Substitutions in an antibody Fv against a Bdellovibrio DUF1871 protein

The surface this antibody covers on its target, a DUF1871 family protein from Bdellovibrio sp., is mostly helical. One stretch presents a tyrosine among polar and charged side chains. Another carries two neighbouring acidic residues and runs into a loop with accessible backbone. All structures and outcomes here are computed predictions, and none has been measured.

Target sequence: MKANDEVKNILMNDWDPIGIKANAKAKAEYDQYALRIVGMLYNGTTLDKLVKYLDSVVTEDLGLPSNRNKSIEVSKKLLAINL

Starting Fv: VH: EVQLVQSGPELKKPGASVKVSCKASGYFFTIFAMNWVRQAPGQGLEWMGWINTRTGKPTYADDFKGRFVFSLDTSVSTAYLQISSLKAEDTAVYYCERRGPLNNWGQGTLVTVSS VL: DIQVTQSPSSLSASVGDRVTITCITSTDSEDTLNWYQQKPGKVPKLLISGAFLLEPGVPSRFSGSGSGTDFTLTISSLQPEDVATYYCLQKKNRPRTFGQGTKVEIK

Here is the predicted structure of the unmutated complex.
Amino acid sequence: MKANDEVKNILMNDWDPIGIKANAKAKAEYDQYALRIVGMLYNGTTLDKLVKYLDSVVTEDLGLPSNRNKSIEVSKKLLAINL
Amino acid sequence: EVQLVQSGPELKKPGASVKVSCKASGYFFTIFAMNWVRQAPGQGLEWMGWINTRTGKPTYADDFKGRFVFSLDTSVSTAYLQISSLKAEDTAVYYCERRGPLNNWGQGTLVTVSS
Amino acid sequence: DIQVTQSPSSLSASVGDRVTITCITSTDSEDTLNWYQQKPGKVPKLLISGAFLLEPGVPSRFSGSGSGTDFTLTISSLQPEDVATYYCLQKKNRPRTFGQGTKVEIK
């Protein structure tokens, strides 16, 4: 789907908290997050909910320090997608 | 396909130690954190803690600080739970569970502590 | 410590009945609550994440709602294969905490 591809691109190029965009073998690791985010976008999510989701992934799933400013930046790009 | 395959059942005496393994496949092991969950016979689920698979830093729930140790061998994509000074109340099924957008559970490892 | 209280602790219902299980957390858990199903002798299975997001392959008769401190899992039409113990998990606050479980049986 177009939206799914746009979300994958934003996650890989603008978010990528693990730094895997250059690793062809690892680039699919964000695909499940992209699918979840597409679902959130179609269900009318908000900036605040996306920011909380991305920051929770960074801290809970990936075990990285919180990066709220990056989560805001990326969430704004995600909300700008023409569904 | 993501799989978490745990080591087989263990029968131990009080005071012994046990080391449970959880071998991961189907993804890059160091991307996602690994949880450990306990379920005593006939009881509910207890979250024990997690380990950061990039740094090896464990975090334990309060009830599991002490005799419980999480560790890794990233060369074989394996997480470990070691329990020292085993007590009868340590008898339980121990699960590894991968953090991620989809949860994946190991099949569980029964540890039985009996005189 | 964060308390997570499920109700009821057990229930018995007929096939086709609407079943509701509630989970109340002692602190605001926002949208971070998960629901798990554990059938007898099986490993737990994630049904619902983020309070309301149905996981892939889970039947549409399952739904979740709520936010903050009050959360609900609903089975719109109970089926024989839904016999299981259901657990909620709050994830916002450390430590992550499971509810005590709700055992669902068929009359």

Binder residues are marked VH or VL and numbered sequentially along each chain. In the starting model, VH Phe28, Ile31 and Phe32 lie across target Lys25, Ala26, Glu29, Tyr33 and Leu62. VH Trp50, Asn52 and Arg54 gather around target Leu62 and Gly63, while CDR-H3 reaches target Gln32, Tyr33, Glu60 and Asp61. VL contacts target Arg36 and Glu60. Each candidate is compared with the parent, meaning the best design so far.

Can VH Pro101Leu be regarded as beneficial for engagement of the target?

Result: No, it is predicted to be highly detrimental. In the parent, this CDR-H3 proline rests against target Gln32 and Tyr33. With leucine, the binder cannot be placed reliably on the target. Proline is compact and restricts the backbone, so its replacement may disturb both the fit and the loop's shape.

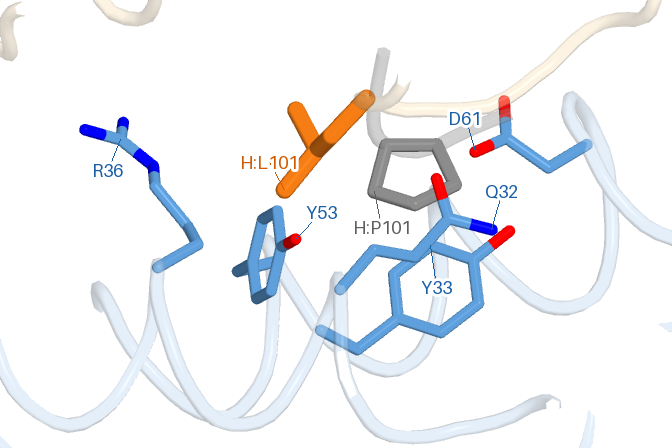
VH Pro101Leu near target Gln32, Tyr33 and Asp61, with the old side chain gray, the new one orange and target residues blue. Only one of the repeated predictions is pictured each time, with dashes for its possible hydrogen bonds; a bond that most other predictions lack is treated as absent in the text.

Should I expect VH Ile31Pro + VH Gly100Leu to boost binding?

Result: No, expect a steep decline. VH Ile31 in CDR-H1 leans on target Glu29, and VH Gly100 in CDR-H3 grazes target Tyr33 and Asp61. The candidate has no dependable bound arrangement. Proline could distort one loop and leucine could crowd the other, but their effects cannot be separated here.

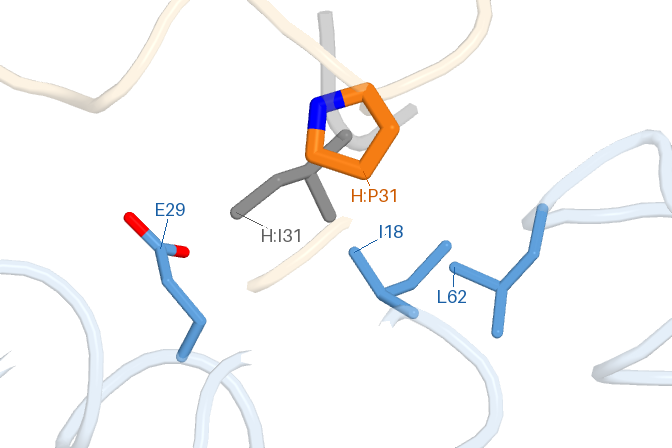
VH Ile31Pro, with the candidate laid onto the parent's pose, near target Ile18, Glu29 and Leu62.

Would VH Tyr27His + VH Arg99Lys be a step backward for this binder?

Result: No, the prediction is more like standing still. Either residue at VH 27 only brushes target Glu29. In CDR-H3, VH Arg99 makes a salt bridge to target Glu60 and a hydrogen bond to its backbone, whereas lysine lies against that glutamate and pairs with target Asp61. Keeping a positive charge beside these acids may cushion the change, although several other contacts also shift. The parent stays.

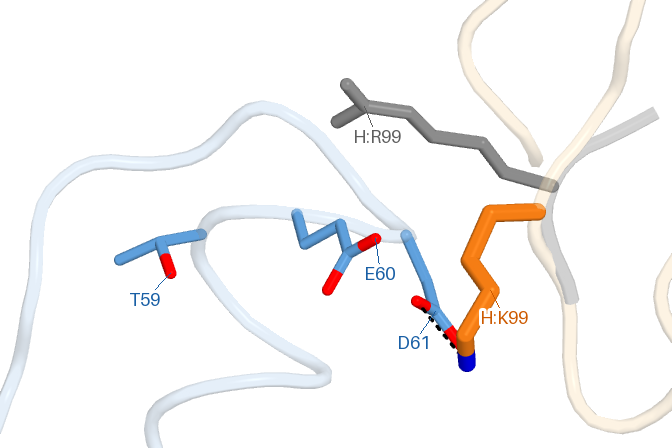
VH Arg99Lys beside target Thr59, Glu60 and Asp61.

Would you expect VH Pro101Lys + VL Asp31Trp to destabilise the binder–target complex?

Result: Yes, the complex is likely to be severely destabilised. VH Pro101 sits against target Gln32 and Tyr33 in the parent, while VL Asp31 in CDR-L1 has no consistent partner. The candidate's placement is too uncertain to read new contacts. The earlier leucine result makes loss of the proline a plausible cause, though the tryptophan may contribute.

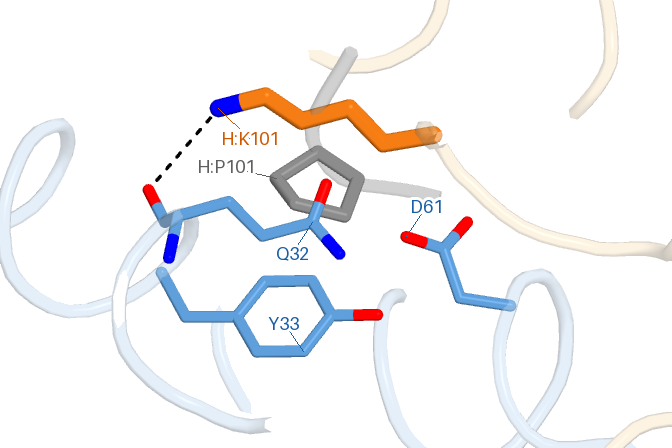
VH Pro101Lys near target Gln32, Tyr33 and Asp61.

Is VH Phe32Ile expected to improve, impair or maintain binding?

Result: It likely impairs binding greatly. This CDR-H1 phenylalanine spans target Tyr33 and Leu62, linking the two stretches of the site. Isoleucine yields no trustworthy complex. It is also hydrophobic, but its shorter, branched shape probably cannot replace a broad, flat ring.

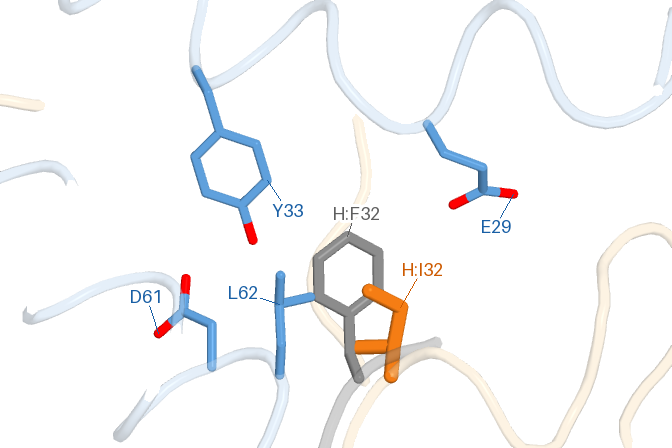
VH Phe32Ile among target Glu29, Tyr33, Asp61 and Leu62.

Can VH Leu102Asn be regarded as beneficial for engagement of the target?

Result: No, it is predicted to be inconsequential. The CDR-H3 leucine rests on target Gln32, which asparagine only skims, and VH Phe28 loses its contact with target Lys25. A hydrophobic side chain seems unnecessary beside this polar glutamine. The starting design remains the parent.

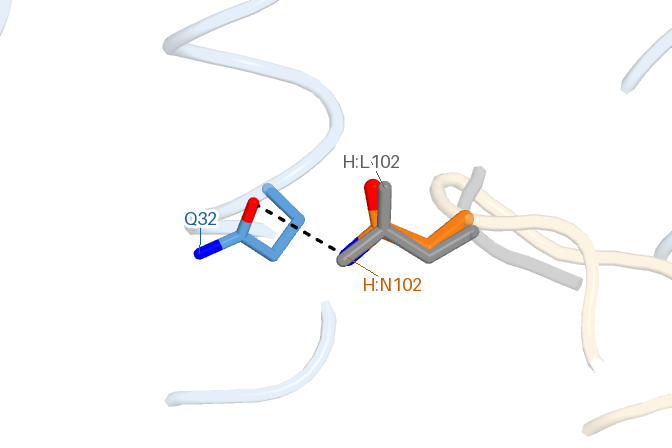
VH Leu102Asn beside target Gln32.

Should I expect VH Arg99Pro + VH Leu102Asn to boost binding?

Result: Yes, a boost is predicted. Proline gives up the arginine's salt bridge and hydrogen bond to target Glu60 but stays against target Asp61, and the asparagine contacts target Gln32 as leucine did. Meanwhile, VL Arg94 gains a salt bridge to target Glu60 and a hydrogen bond to the backbone of target Thr59.

Because VH Leu102Asn alone makes little difference, the gain probably depends on the proline, by itself or in combination. It may stiffen CDR-H3 and leave the glutamate available to VL. Both substitutions pass into the new parent.

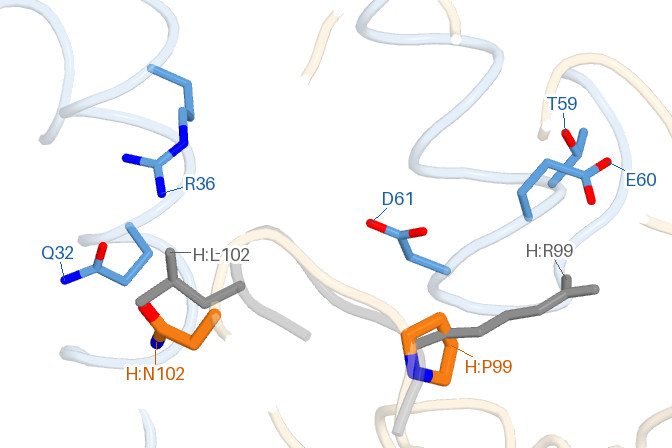
VH Arg99Pro + VH Leu102Asn with target Gln32, Arg36, Thr59, Glu60 and Asp61.

Would VH Arg54Lys + VL Glu30Lys be a step backward for this binder?

Result: Yes, predicted binding worsens. In CDR-H2, lysine keeps the arginine's hydrogen bond to the backbone of target Leu62 and adds contact with target Leu64. In CDR-L1, reversing the charge removes a salt bridge to target Lys52. Other losses include the bridge between VL Arg94 and target Glu60. The charge reversal is a reasonable suspect, but neither substitution is tested alone.

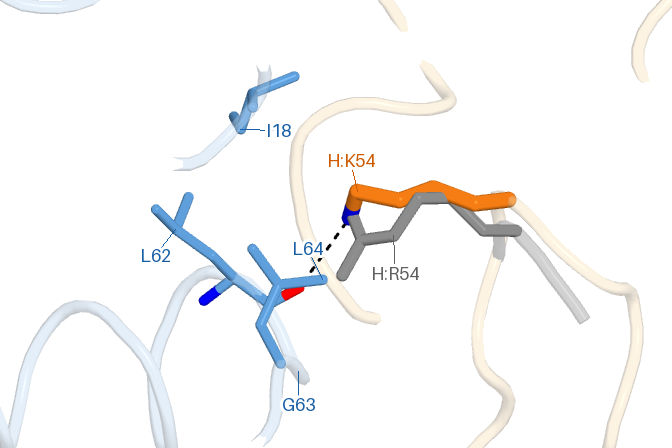
VH Arg54Lys near target Ile18, Leu62, Gly63 and Leu64.

Would you expect VL Arg94Gln to destabilise the complex?

Result: Yes, the complex is likely destabilised. This CDR-L3 arginine engages target Glu60 and the backbone of target Thr59, and neutral glutamine holds neither. VL Lys91 picks up a salt bridge to the glutamate, but VL Arg96 loses its own. Positive charge at VL 94 appears to suit this acidic patch.

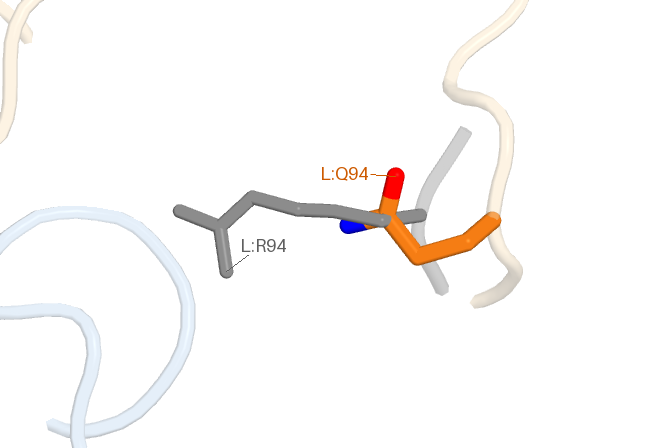
VL Arg94Gln, with the parent laid onto the candidate's pose and no target residue near enough to draw.

Is VL Pro95Arg expected to improve, impair or maintain binding?

Result: It likely impairs binding. The proline has no lasting target contact, and arginine only just reaches target Glu60. The flanking VL Arg94 and VL Arg96 both lose their salt bridges to that glutamate, and VL Arg94 changes hydrogen-bond partners. The proline may orient its neighbours in CDR-L3, a role that extra charge cannot fill.

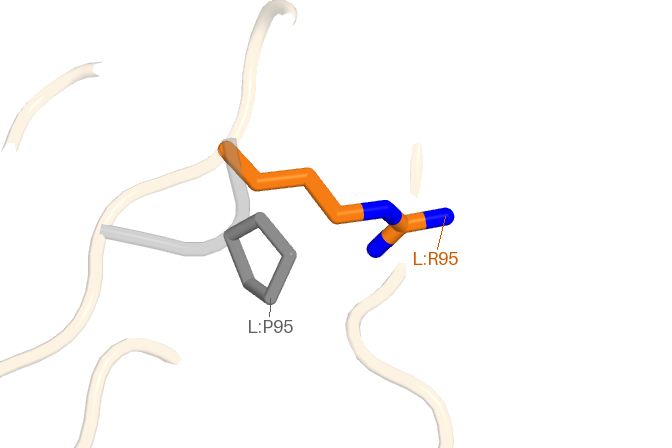
VL Pro95Arg, with no target residue near enough to draw.

Can VH Arg54His be regarded as beneficial for engagement of the target?

Result: No, it is predicted to be strongly detrimental. Arginine donates a hydrogen bond to the backbone of target Leu62, whereas the shorter, mostly neutral histidine finds no regular partner. Reach or charge may matter here, but one lost bond does not readily explain so large a drop.

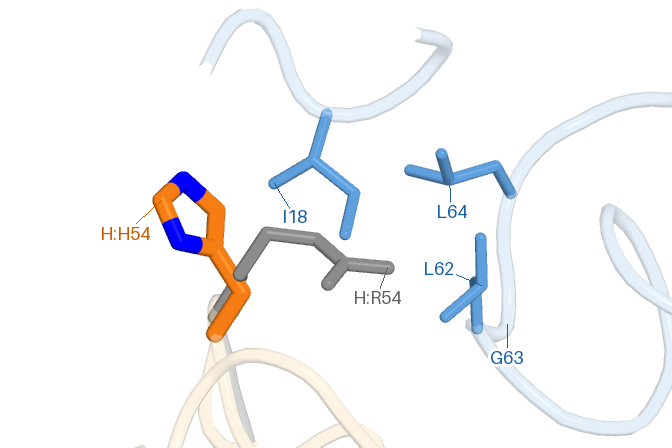
VH Arg54His near target Ile18, Leu62, Gly63 and Leu64.

Should I expect VH Gly100Ala to boost binding?

Result: No, expect a decline. Both residues make only glancing contact with target Tyr33 and Asp61, so the contacts do not explain the result. Between two prolines, this position may need backbone angles that glycine adopts more easily.

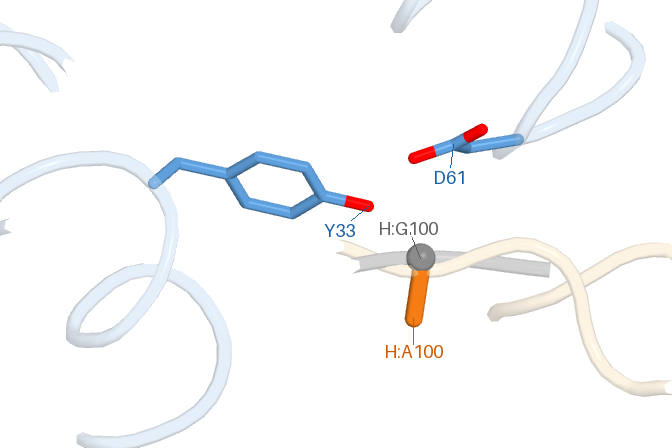
VH Gly100Ala beside target Tyr33 and Asp61.

Would VH Phe32Leu be a step backward for this binder?

Result: Yes, modelled binding worsens. The ring contacts target Tyr33, Asp61 and Leu62, and leucine retains only the aspartate. VH Asn102 gains a hydrogen bond to target Gln32, while VL Arg94 loses one to target Thr59. Together with the isoleucine result, this suggests that the ring's breadth matters more than hydrophobicity alone.

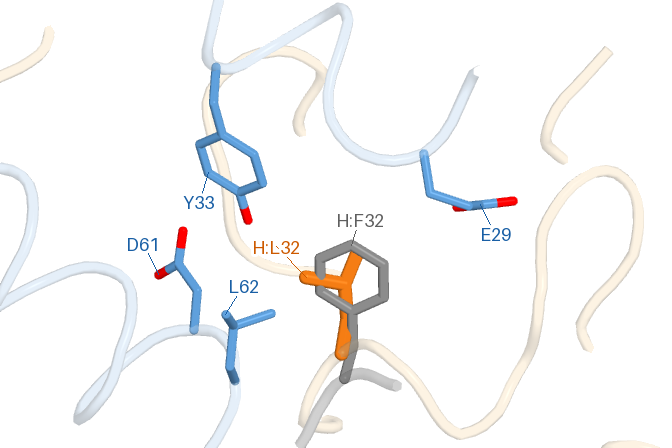
VH Phe32Leu among target Glu29, Tyr33, Asp61 and Leu62.

Would you expect VL Asn93Phe to destabilise the complex?

Result: No, its stability likely stays the same. Neither side chain makes persistent contact with the target from this CDR-L3 position, so the added ring apparently has little to gain or disturb. The substitution is not carried forward.

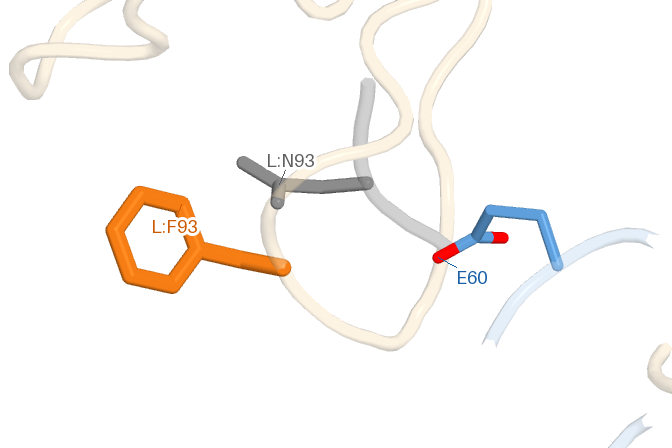
VL Asn93Phe with target Glu60.

Is VH Asn52Thr expected to improve, impair or maintain binding?

Result: It likely improves binding. Threonine preserves the CDR-H2 hydrogen bond to the backbone of target Gly63 and also fits against that residue. Glycine leaves its backbone accessible, which may suit a short side chain offering both a hydroxyl and a methyl group. The gain comes despite lost hydrogen bonds from VH Arg54 to target Leu62 and from VL Arg94 to target Thr59, and lost packing between VH Asn102 and target Gln32. This candidate becomes the parent.

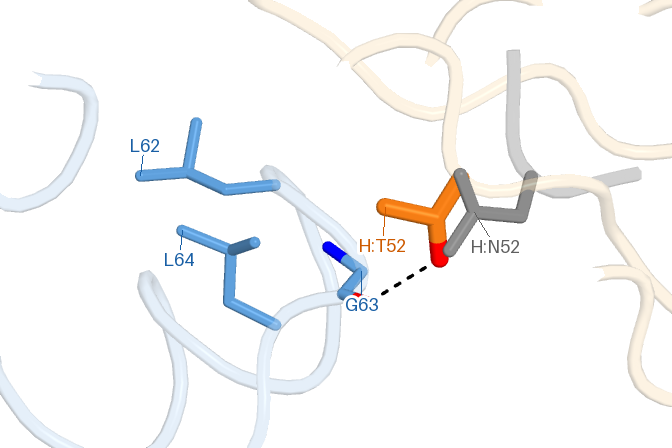
VH Asn52Thr beside target Leu62, Gly63 and Leu64.

Can VH Ala33Asn be regarded as beneficial for engagement of the target?

Result: No, it is predicted to be detrimental. This CDR-H1 position keeps its backbone-to-backbone hydrogen bond with target Asp61, and asparagine adds packing there, plus bonds to the backbone of target Glu60 and Gly63. However, VH Thr52 loses its bond to that glycine, and VH Phe28 loses packing against target Glu29. The larger side chain may compete with existing interactions.

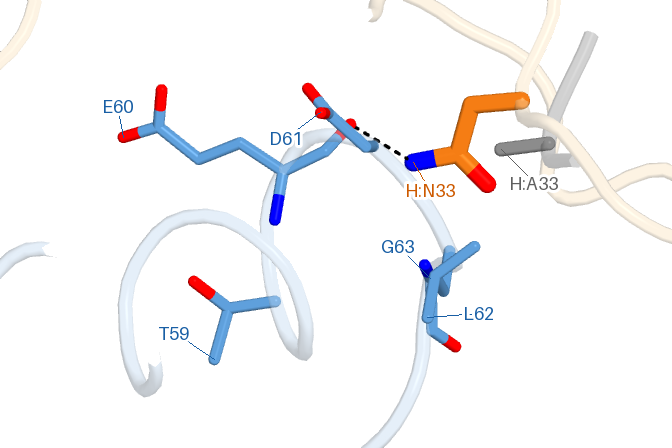
VH Ala33Asn alongside target Thr59 through Gly63.

Should I expect VH Gly100Ala + VL Leu53Asp to boost binding?

Result: No, expect a large decline. Alanine, like glycine, merely brushes target Tyr33 and Asp61. In CDR-L2, leucine lies against target Arg36, which aspartate hardly reaches despite its complementary charge. Alanine alone causes a smaller decline in the previous parent, so the lost packing plausibly adds to the damage.

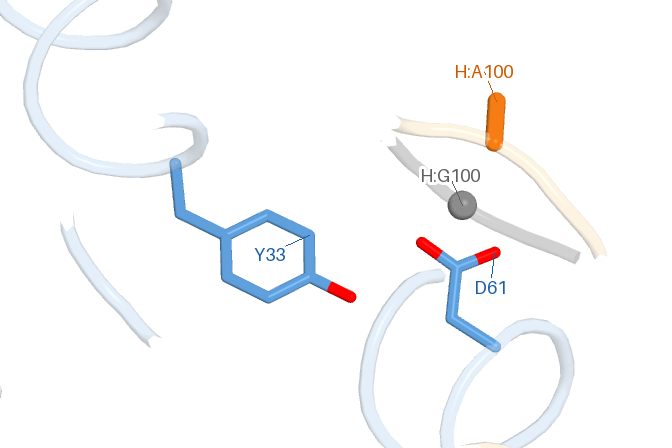
VH Gly100Ala near target Tyr33 and Asp61.

Would VH Phe28Asn + VH Gly100Tyr be a step backward for this binder?

Result: Yes, predicted binding worsens sharply. VH Phe28 covers target Lys25, Ala26 and Glu29, while VH Gly100 sits lightly by target Tyr33 and Asp61. No reliable complex emerges after the change. Removing a broad surface from CDR-H1 and forcing a ring into CDR-H3 could each be responsible.

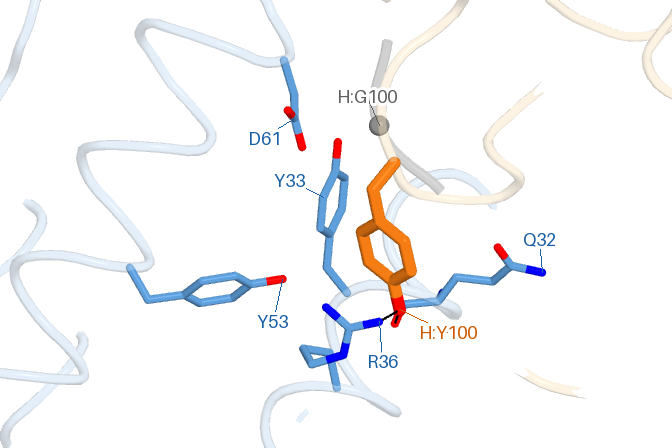
VH Gly100Tyr among target Gln32, Tyr33, Arg36, Tyr53 and Asp61.

The best design overall carries VH Asn52Thr + VH Arg99Pro + VH Leu102Asn. It is predicted to bind far better than the starting design, with moderate confidence in the modelled interface.

Final Fv: VH: EVQLVQSGPELKKPGASVKVSCKASGYFFTIFAMNWVRQAPGQGLEWMGWITTRTGKPTYADDFKGRFVFSLDTSVSTAYLQISSLKAEDTAVYYCERPGPNNNWGQGTLVTVSS VL: DIQVTQSPSSLSASVGDRVTITCITSTDSEDTLNWYQQKPGKVPKLLISGAFLLEPGVPSRFSGSGSGTDFTLTISSLQPEDVATYYCLQKKNRPRTFGQGTKVEIK

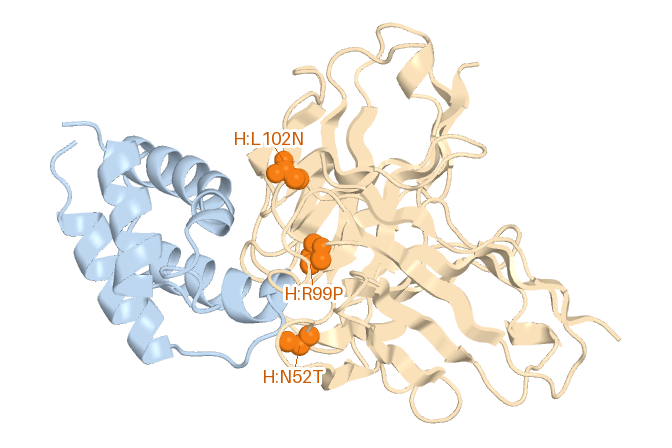
The final complex, with the target pale blue, the binder pale orange and side chains that differ from the start as orange spheres.

Against this target, the predictions favor an aromatic ring at VH 32 spanning target Tyr33, Asp61 and Leu62, and Pro-Gly-Pro at VH 99 to 101 beside target Gln32, Tyr33 and Asp61. They favor small residues near the target's backbone, with alanine at VH 33 by target Asp61 and threonine at VH 52 by target Gly63. VH Phe28, Ile31 and Trp50 supply further packing.

Around this core, the models favor a positively charged CDR-L3 facing target Glu60, with VL Pro95 retained. Target Arg36 receives hydrophobic contact from VL Leu53 and polar partners in VL Ser49 and Glu55, while acidic VL Glu30 meets target Lys52. The predictions also support keeping VH Arg54 and VL Arg94, although neither holds a steady contact in the final model. They argue against enlarging VH Gly100 or Ala33, replacing VH Pro101, exchanging VH Phe32 for an aliphatic residue, and adding charges or hydrogen bonds that displace those of neighbouring residues.